# Mutating an antibody against the sulfur carrier protein ThiS

The surface covered on bacterial ThiS was a patch of helices and neighboring loops, where charged side chains lay among hydrophobic ones. The binder was an antibody Fv, made of heavy and light variable domains. All structures and effects on binding here were computed, not measured, and rest on how a structure prediction model judged the interface.

Target sequence: MKIKLNGSEIEVSENISVLELMRMKEFDPGKYVAIVNDDVVPRSKISEITLKKGDEVEIITMMGGG

Starting design: VH: EVKLVESGGGLVQPGGSLTLSCATSGFIFSKYALYWVRQTPEKRLEWVAYISKSAKLIYYSDAVKGRFTISRDNAKNTLFLQMSRLKSEDTAVYYCARGLLVVMDYWGQGTSVTVSS VL: DVVMTQTPLSLPVSLGDQASISCRSSQSFSDDELYAYLHWYLQKPGQSPKLLIYKISNRFSGVPDRFSGSGSGTDFTLKISRVEAEDLGVYFCSQEGIEASTTFGGGTKLEIK

Predicted complex (target, then binder):
């Protein structure tokens, strides 16, 4: 399925979790936060939240330490 | 066929050093994260370290942090574990394992490390 | 510290029996604990561990459908509907954290009574 990550379209597995996406793209969940369709995904939820076709994902650095 | 083969284990004195290697074949090495896991004489499994596919992410268990260094050579399809200041608690069979995002899907056969005075 | 407790420690069975193995996390939900990444491994005698079930209930490639995983929260179960000789060995549950820290259960030995 296709999603948008940091402004670029990419192909990913269906039902990929936010954590799985972060591992695939090598983003440290201790240093980065995921935003899905303008909603911040808490670190406690990144394993539970799965992506859908056409989702817009931003992965950006957190302010402060890891 | 996915294959991982550990080597470099042996007998070492406390405070000593040892480097383990994990040779791989049957998959594109640079596309996968890798783990070290050890099995104690009591047969408990303990995670040791993680390295992402390009080595951008590296994590260690608290038991080995500051003493062990995980590394990889993607040109040689080889994973390494440099161990220093070894303790009796480090006695174990050491496995390398291939990371499939959030799980270890294929494991090697293990190499034995004994830390004994 | 997270402790994964497996019960029973030893499970004697006859071939063809149903078997059930439990895995429980000692920690209540705290920041950064991820129980959805619970996996099961089988270590047959003289072999390294092999992946059996990932993400609670998904069978890995080549794993027979007599194996099933279930659970939520802190309580998880592996079931074998009809035990075969090839199923004997030690079963380990594991939980992977968001920074790849993995905790393993102590193991359950499935053996012939």
């Amino acid at each position: 399925m296709k999603i948008k990550l940091n402004g670029s379209e990419i192909e990913v597995s269906e039902n990929i979790s936010v954590l799985e996406l972060m591992r695939m793209k090598e983003f440290d969940p201790g240093k980065y936060v995921a935003i899905v369709n303008d909603d911040v995904v808490p670190r406690s939820k990144i394993s539970e939240i799965t992506l859908k076709k056409g989702d817009e994902v931003e992965i950006i650095t957190m302010m402060g330490g890891g | 066929e996915v294959k991982l083969v550990e080597s470099g284990g042996g007998l070492v004195q406390p405070g000593g050093s040892l480097t383990l290697s994990c040779a791989t074949s049957g998959f594109i090495f640079s596309k996968y994260a890798l783990y070290w896991v050890r099995q104690t004489p009591e047969k408990r499994l303990e995670w040791v370290a993680y390295i992402s596919k390009s080595a951008k992410l590296i994590y260690y268990s608290d038991a080995v942090k500051g003493r062990f260094t995980i590394s990889r050579d993607n040109a040689k399809n080889t994973l390494f574990l440099q161990m220093s200041r070894l303790k009796s608690e480090d006695t174990a069979v050491y496995y390398c394992a291939r990371g499939l995002l959030v799980v270890m899907d294929y494991w090697g056969q293990g190499t034995s490390v004994t830390v004994s005075s | 510290d997270v402790v994964m407790t497996q019960t029973p420690l030893s499970l004697p069975v006859s071939l063809g029996d149903q078997a059930s193995i439990s895995c429980r996390s000692s920690q209540s939900f705290s920041d950064d604990e991820l129980y959805a990444y619970l996996h099961w491994y089988l270590q047959k005698p003289g072999q390294s561990p092999k992946l059996l079930i990932y993400k609670i209930s998904n069978r890995f490639s080549g794993v027979p459908d007599r194996f099933s995983g279930s659970g939520s929260g802190t309580d998880f179960t592996l079931k074998i509907s009809r035990v075969e000789a090839e199923d004997l060995g030690v079963y380990f549950c594991s939980q992977e954290g968001i920074e790849a820290s993995t905790t393993f259960g102590g193991g359950t030995k499935l053996e012939i009574k």

Binder residues carry the prefix H: (heavy) or L: (light), and residues without a prefix belong to the target. Numbering runs sequentially along each chain and follows no antibody scheme.

At the start, CDR-H2 lay against the target loop bearing Glu26 and Asp28. CDR-H3 and CDR-L3 met the helix bearing Leu19, Glu20 and Arg23, while the light chain also reached Ser17, Arg43 and Ser47.

## Design 1: arginine in place of H:Lys53 and H:Lys56

Both CDR-H2 lysines had packed against Glu26, and H:Lys53 had also hydrogen-bonded to the backbone of Met24. For the double arginine variant, binding was expected to be far weaker than for the starting design.

No reliable pose emerged. Arginine keeps the positive charge but has a broader tip, which may have fitted poorly at either position.

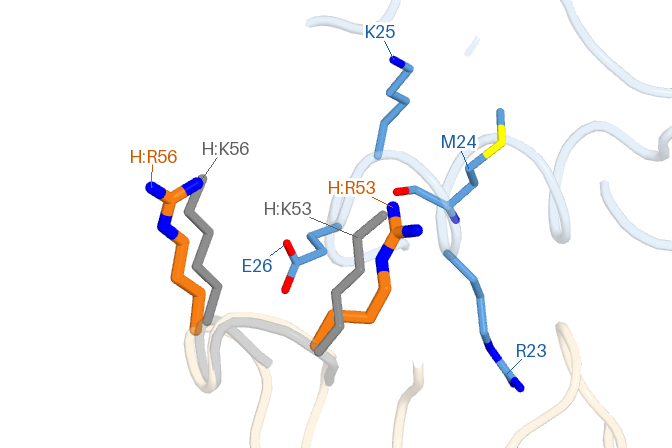
Arginine in place of H:Lys53 and H:Lys56, overlaid on the earlier pose near Met24 and Glu26, with old side chains gray, new ones orange and target residues blue. Throughout, dashed lines are the polar contacts of just the one model drawn; some don't hold up in repeat predictions, and the text doesn't count them.

## Design 2: leucine in place of L:Ala100

This CDR-L3 alanine had only grazed Arg23. The prediction was that leucine greatly weakened binding.

The model could not place the binder with confidence. A larger, branched side chain may have crowded the space around Arg23.

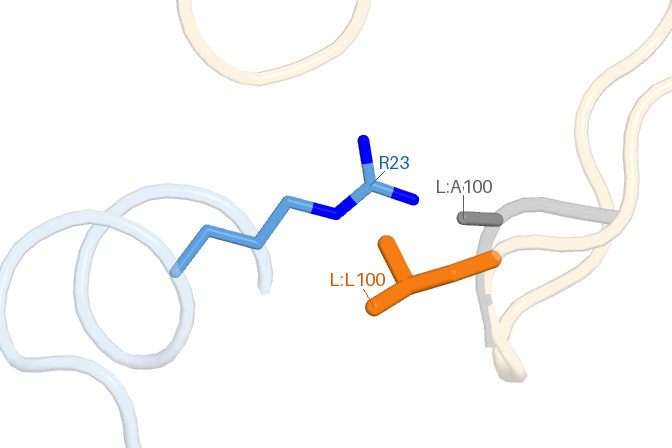
Leucine in place of L:Ala100, beside Arg23.

## Design 3: tyrosine in place of H:Ser52

The serine had sat against Glu26 and hydrogen-bonded to it. Bearing tyrosine, the binder was predicted to bind much less strongly.

Its position on the target became uncertain. Tyrosine also has a hydroxyl, but carries it beyond a bulky ring, probably too far out to serve the same glutamate.

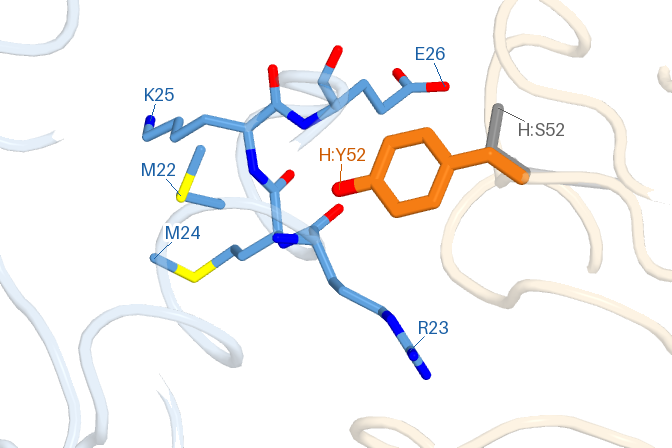
Tyrosine in place of H:Ser52, overlaid on the earlier pose near Arg23 and Glu26.

## Design 4: tyrosine in place of H:Leu57 and valine in place of L:Tyr37

H:Leu57 had rested on Glu26 and Asp28. L:Tyr37, in CDR-L1, had packed against Leu19 and Ser47 and hydrogen-bonded to Ser17 and the Ser47 backbone. With both mutations, the modelled binder held the target far less firmly.

There was no dependable pose to inspect. Valine lacks tyrosine's reach and hydroxyl, but the new ring at H:57 could also have been responsible.

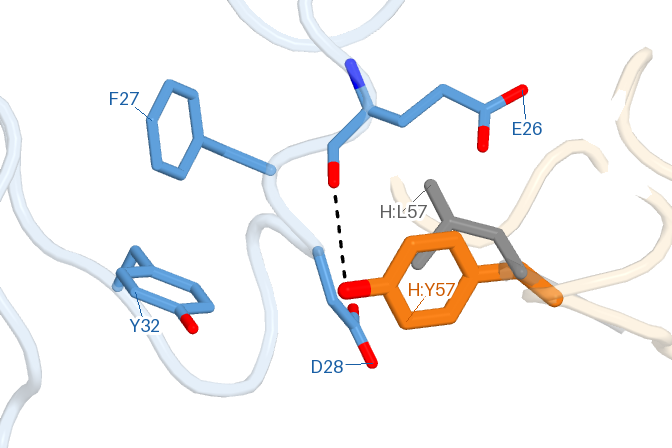
Tyrosine in place of H:Leu57, near Glu26, Phe27 and Asp28.

## Design 5: proline in place of H:Val102

This CDR-H3 valine had packed against Leu19 and Glu20. Binding of the proline variant was expected to be weaker than that of the best design so far, still the starting one.

The prediction gave no trustworthy arrangement. Proline restricts the backbone and removes its amide hydrogen, which may have bent the loop away from the helix.

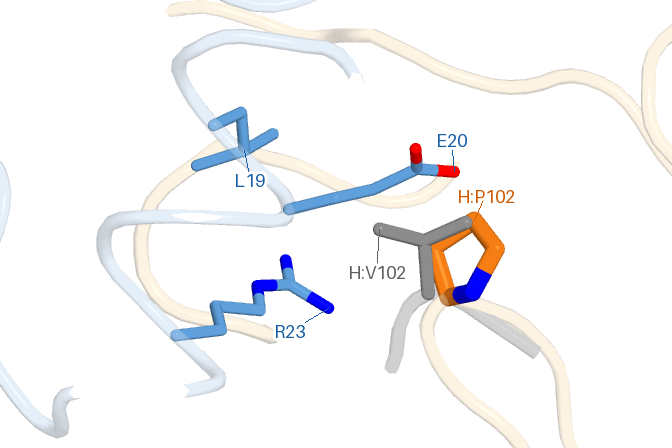
Proline in place of H:Val102, near Leu19, Glu20 and Arg23.

## Design 6: alanine in place of L:Asp32

The aspartate had made only glancing contact with Arg43. The computed verdict was that alanine left binding about unchanged, and it was not carried forward.

Alanine made no lasting target contact, while neighboring L:Glu33 gained a salt bridge to Arg43. The aspartate seemed dispensable, perhaps because another acid was close by.

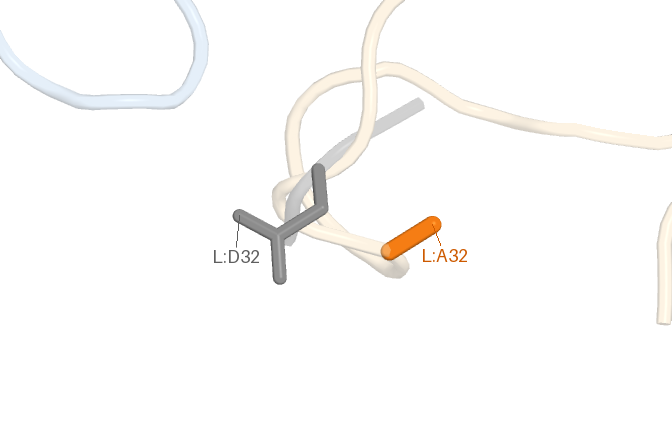
Alanine in place of L:Asp32, with the old binder overlaid on the new pose and no target residue near enough to draw.

## Design 7: phenylalanine in place of L:Glu96

This CDR-L3 glutamate had formed a salt bridge with Arg23. Carrying phenylalanine, the binder was predicted to bind far less strongly.

No convincing complex was found. An aromatic ring can stack on arginine but cannot balance its charge, so losing the acid was a likely cause.

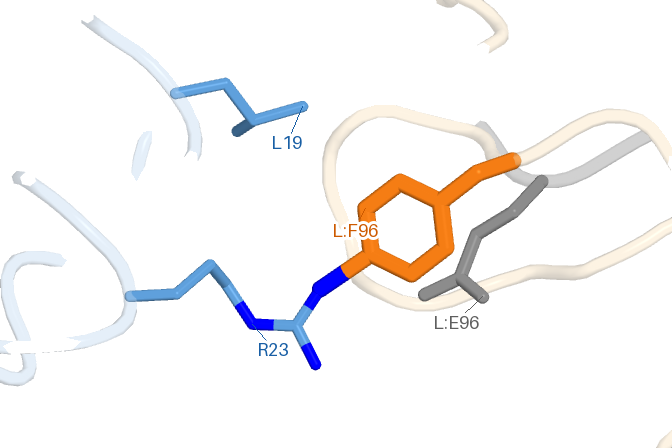
Phenylalanine in place of L:Glu96, near Leu19 and Arg23.

## Design 8: phenylalanine in place of H:Leu57 and serine in place of L:Tyr37

The leucine had lain on Glu26 and Asp28, and the tyrosine had contacted Ser17, Leu19 and Ser47. With this pair of mutations, the binder's predicted hold was much less firm.

The pose was again unresolved. Serine's hydroxyl probably fell short of tyrosine's partners, although, as in design 4, the effects of the two positions could not be separated.

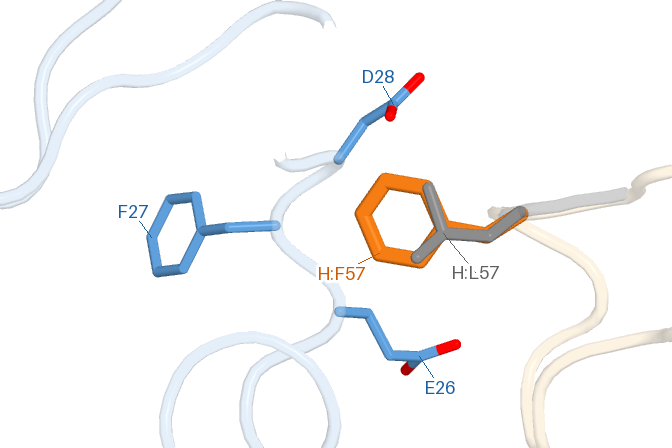
Phenylalanine in place of H:Leu57, overlaid on the earlier pose near Glu26, Phe27 and Asp28.

## Design 9: proline in place of L:Ala100

The alanine had been just within reach of Arg23. For the proline variant, stronger binding was expected, and it became the best design so far.

Proline packed against Arg23, and H:Val102 now did so too. Its compact ring plausibly added contact and steadied CDR-L3 without projecting as far as leucine.

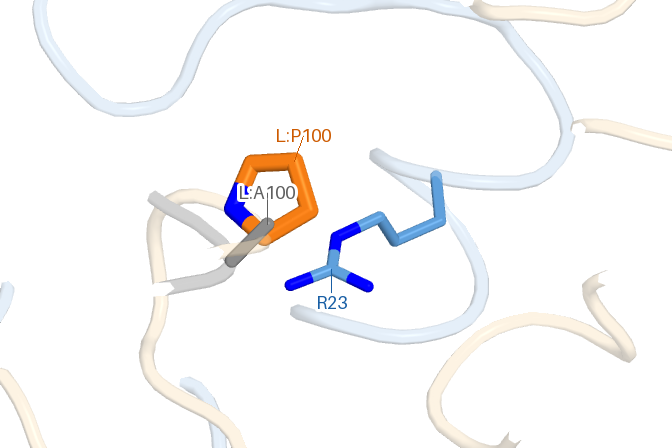
Proline in place of L:Ala100, beside Arg23.

## Design 10: proline in place of H:Lys53

The lysine had hydrogen-bonded to the Met24 backbone and leaned on Glu26. The prediction was that proline weakened binding relative to design 9, so it was set aside.

Proline still touched Glu26 but could not donate the hydrogen bond, and the pose shifted. H:Lys56 left Glu26, H:Leu101 lost its backbone hydrogen bond to Arg23, and L:Ile98 came off Leu19. The shift, spreading the disturbance across the interface, may explain the cost.

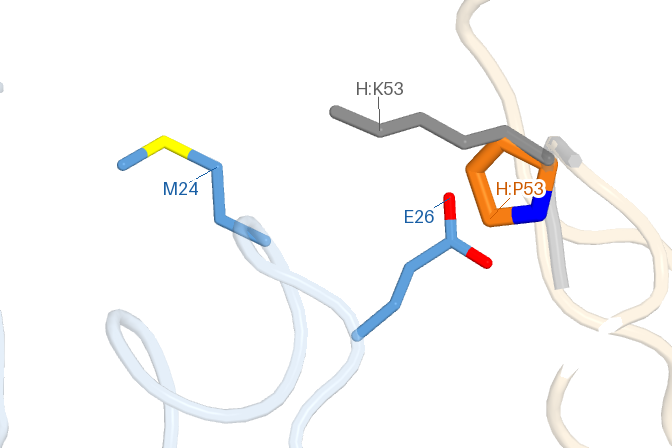
Proline in place of H:Lys53, near Met24 and Glu26.

## Design 11: glutamate in place of H:Lys31 and proline in place of H:Lys53

H:Lys31, in CDR-H1, had made no steady target contact, whereas H:Lys53 had touched Met24 and Glu26. Bearing both mutations, the binder was predicted to bind more strongly than design 9 and replaced it as the best design so far.

Proline again packed on Glu26 without the Met24 bond, and H:Lys56 again left Glu26, but the H:Leu101 and L:Ile98 contacts survived. Only H:Glu31 distinguished this design from design 10, yet it had no steady target contact either, so direct contacts did not explain its effect. The charge reversal may have acted at a distance, and it was never tested without the proline.

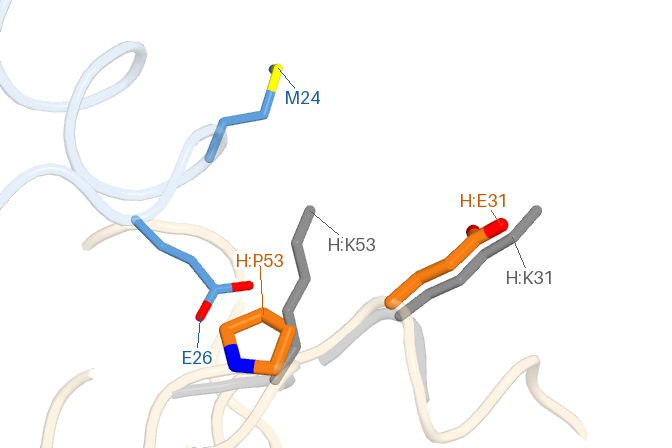
Glutamate in place of H:Lys31 and proline in place of H:Lys53, with Met24 and Glu26.

## Design 12: proline in place of L:Glu96

In design 11, the glutamate had both packed against Arg23 and formed a salt bridge with it. With proline, the modelled binder held the target far less firmly.

Proline only brushed Arg23, and L:Ile98 lost Leu19. A new backbone hydrogen bond from L:Glu99 to Arg23 apparently could not replace the charge pairing.

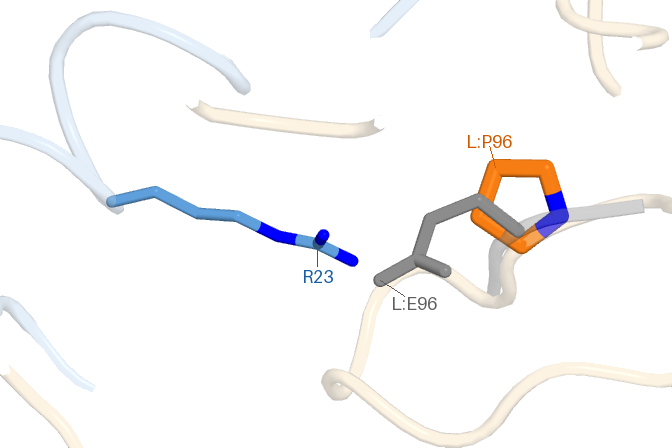
Proline in place of L:Glu96, beside Arg23.

## Design 13: glutamine in place of L:Tyr37

The tyrosine had covered Leu19 and Ser47 while hydrogen-bonding to Ser17 and the Ser47 backbone. For the glutamine variant, binding was expected to be weaker than for design 11.

Glutamine kept only the packing on Ser47, and L:Glu99 lost its salt bridge to Arg43. Tested alone, this position appeared to need both the ring and the hydroxyl it held in place, consistent with designs 4 and 8.

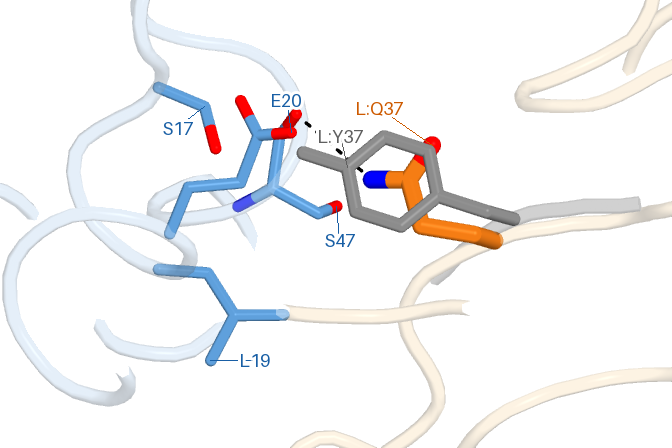
Glutamine in place of L:Tyr37, among Ser17, Leu19, Glu20 and Ser47.

## Design 14: aspartate in place of L:Glu96

The glutamate had lain against Arg23 and paired with its charge. The computation suggested that aspartate weakened binding.

Aspartate made no stable target contact, L:Pro100 no longer packed on Arg23, and the L:Glu99 bridge to Arg43 disappeared. Aspartate is one methylene shorter, so this position apparently required reach as well as negative charge.

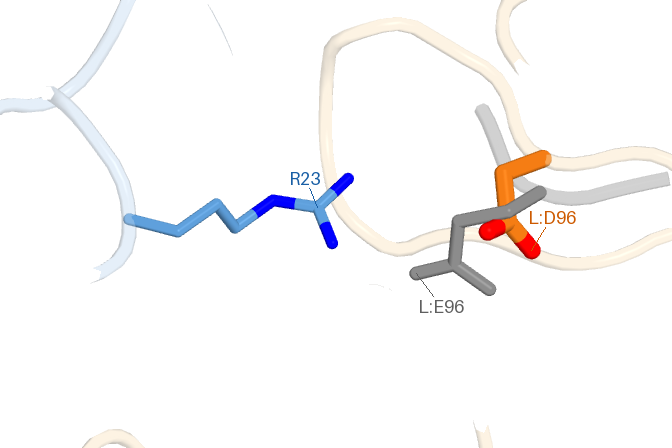
Aspartate in place of L:Glu96, near Arg23.

## Design 15: asparagine in place of H:Tyr35 and phenylalanine in place of H:Tyr59

H:Tyr35 had skimmed Arg23, and H:Tyr59 had hydrogen-bonded to Asp28. Carrying both mutations, the binder was predicted to bind less strongly than design 11.

Asparagine had no steady target contact, and phenylalanine, lacking a hydroxyl, scarcely met Asp28. The missing hydrogen bond was a plausible cause, but neither mutation was tested alone.

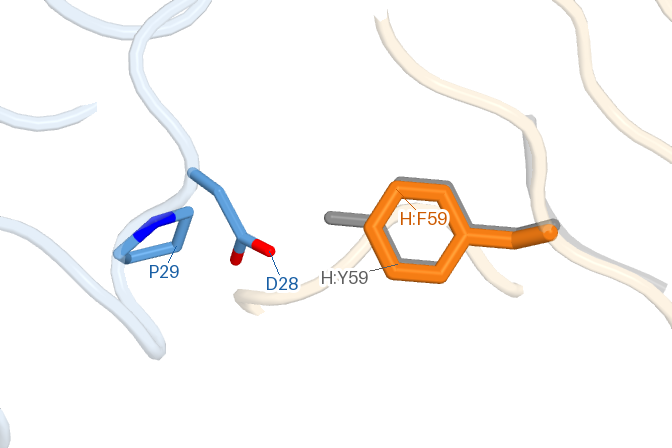
Phenylalanine in place of H:Tyr59, near Asp28 and Pro29.

## Design 16: glutamate in place of L:Pro100

The proline had packed against Arg23. With glutamate, the binder's computed hold on the target was far less firm.

Glutamate did not pair with Arg23 and only grazed Pro29. L:Tyr35 gained packing on Leu19, Pro29 and Arg43, but L:Ile98 lost Leu19 and Ile46, and L:Glu99 lost its Arg43 salt bridge. Like leucine, glutamate may have been too long and flexible to preserve the fit of CDR-L3.

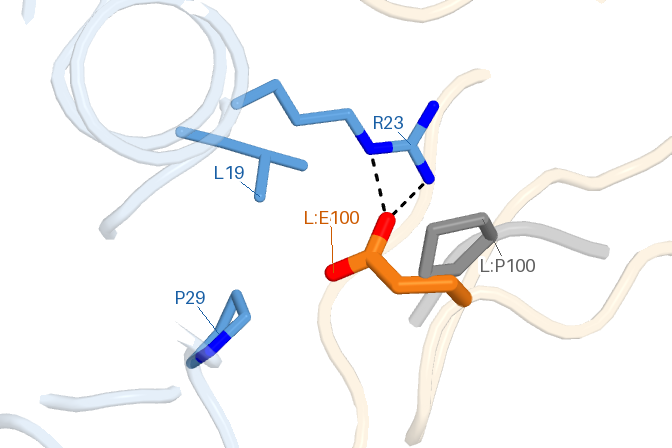
Glutamate in place of L:Pro100, near Leu19, Arg23 and Pro29.

## The final design

Design 11 was the best overall, carrying glutamate in place of H:Lys31 and proline in place of both H:Lys53 and L:Ala100. It was predicted to bind far better than the starting design, with moderate confidence in the modelled interface.

Final sequence: VH: EVKLVESGGGLVQPGGSLTLSCATSGFIFSEYALYWVRQTPEKRLEWVAYISPSAKLIYYSDAVKGRFTISRDNAKNTLFLQMSRLKSEDTAVYYCARGLLVVMDYWGQGTSVTVSS VL: DVVMTQTPLSLPVSLGDQASISCRSSQSFSDDELYAYLHWYLQKPGQSPKLLIYKISNRFSGVPDRFSGSGSGTDFTLKISRVEAEDLGVYFCSQEGIEPSTTFGGGTKLEIK

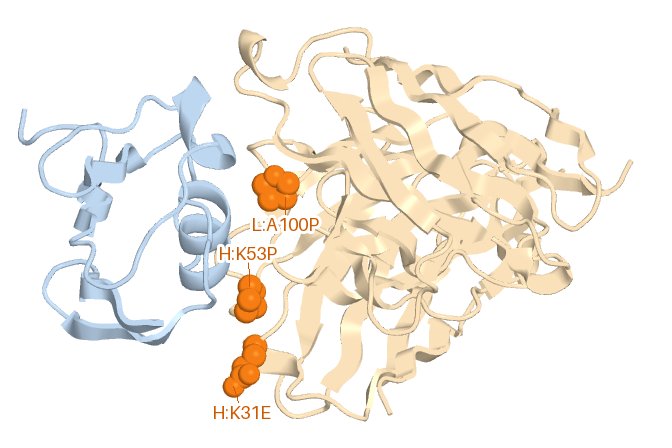
The whole final complex, with the target pale blue, the binder pale orange and side chains that differ from the start as orange spheres.

## What this target wants from a binder

The predictions favored a close fit around Arg23, with a full-length glutamate at L:96, a compact proline at L:100 and valine at H:102. Nearby, H:Leu101 packed on Glu20 and Met24, and L:Ile98 on Leu19, Pro29 and Ile46. L:Lys55 paired with Glu20 and L:Glu99 with Arg43. Those four binder residues were never mutated, so their importance was inferred from contacts alone.

Toward Ser17, Leu19 and Ser47, the predictions favored tyrosine at L:37, which both packed and hydrogen-bonded. The acidic loop was met by hydroxyls: small serines at H:52 and H:54 for Glu26, and tyrosine at H:59 for Asp28. Proline at H:53 was favored only alongside glutamate at H:31.

The predictions argued against bulk at H:52, long side chains at L:100, a shorter or uncharged residue at L:96, proline at H:102, loss of the L:37 tyrosine, and arginine at H:53 and H:56 together.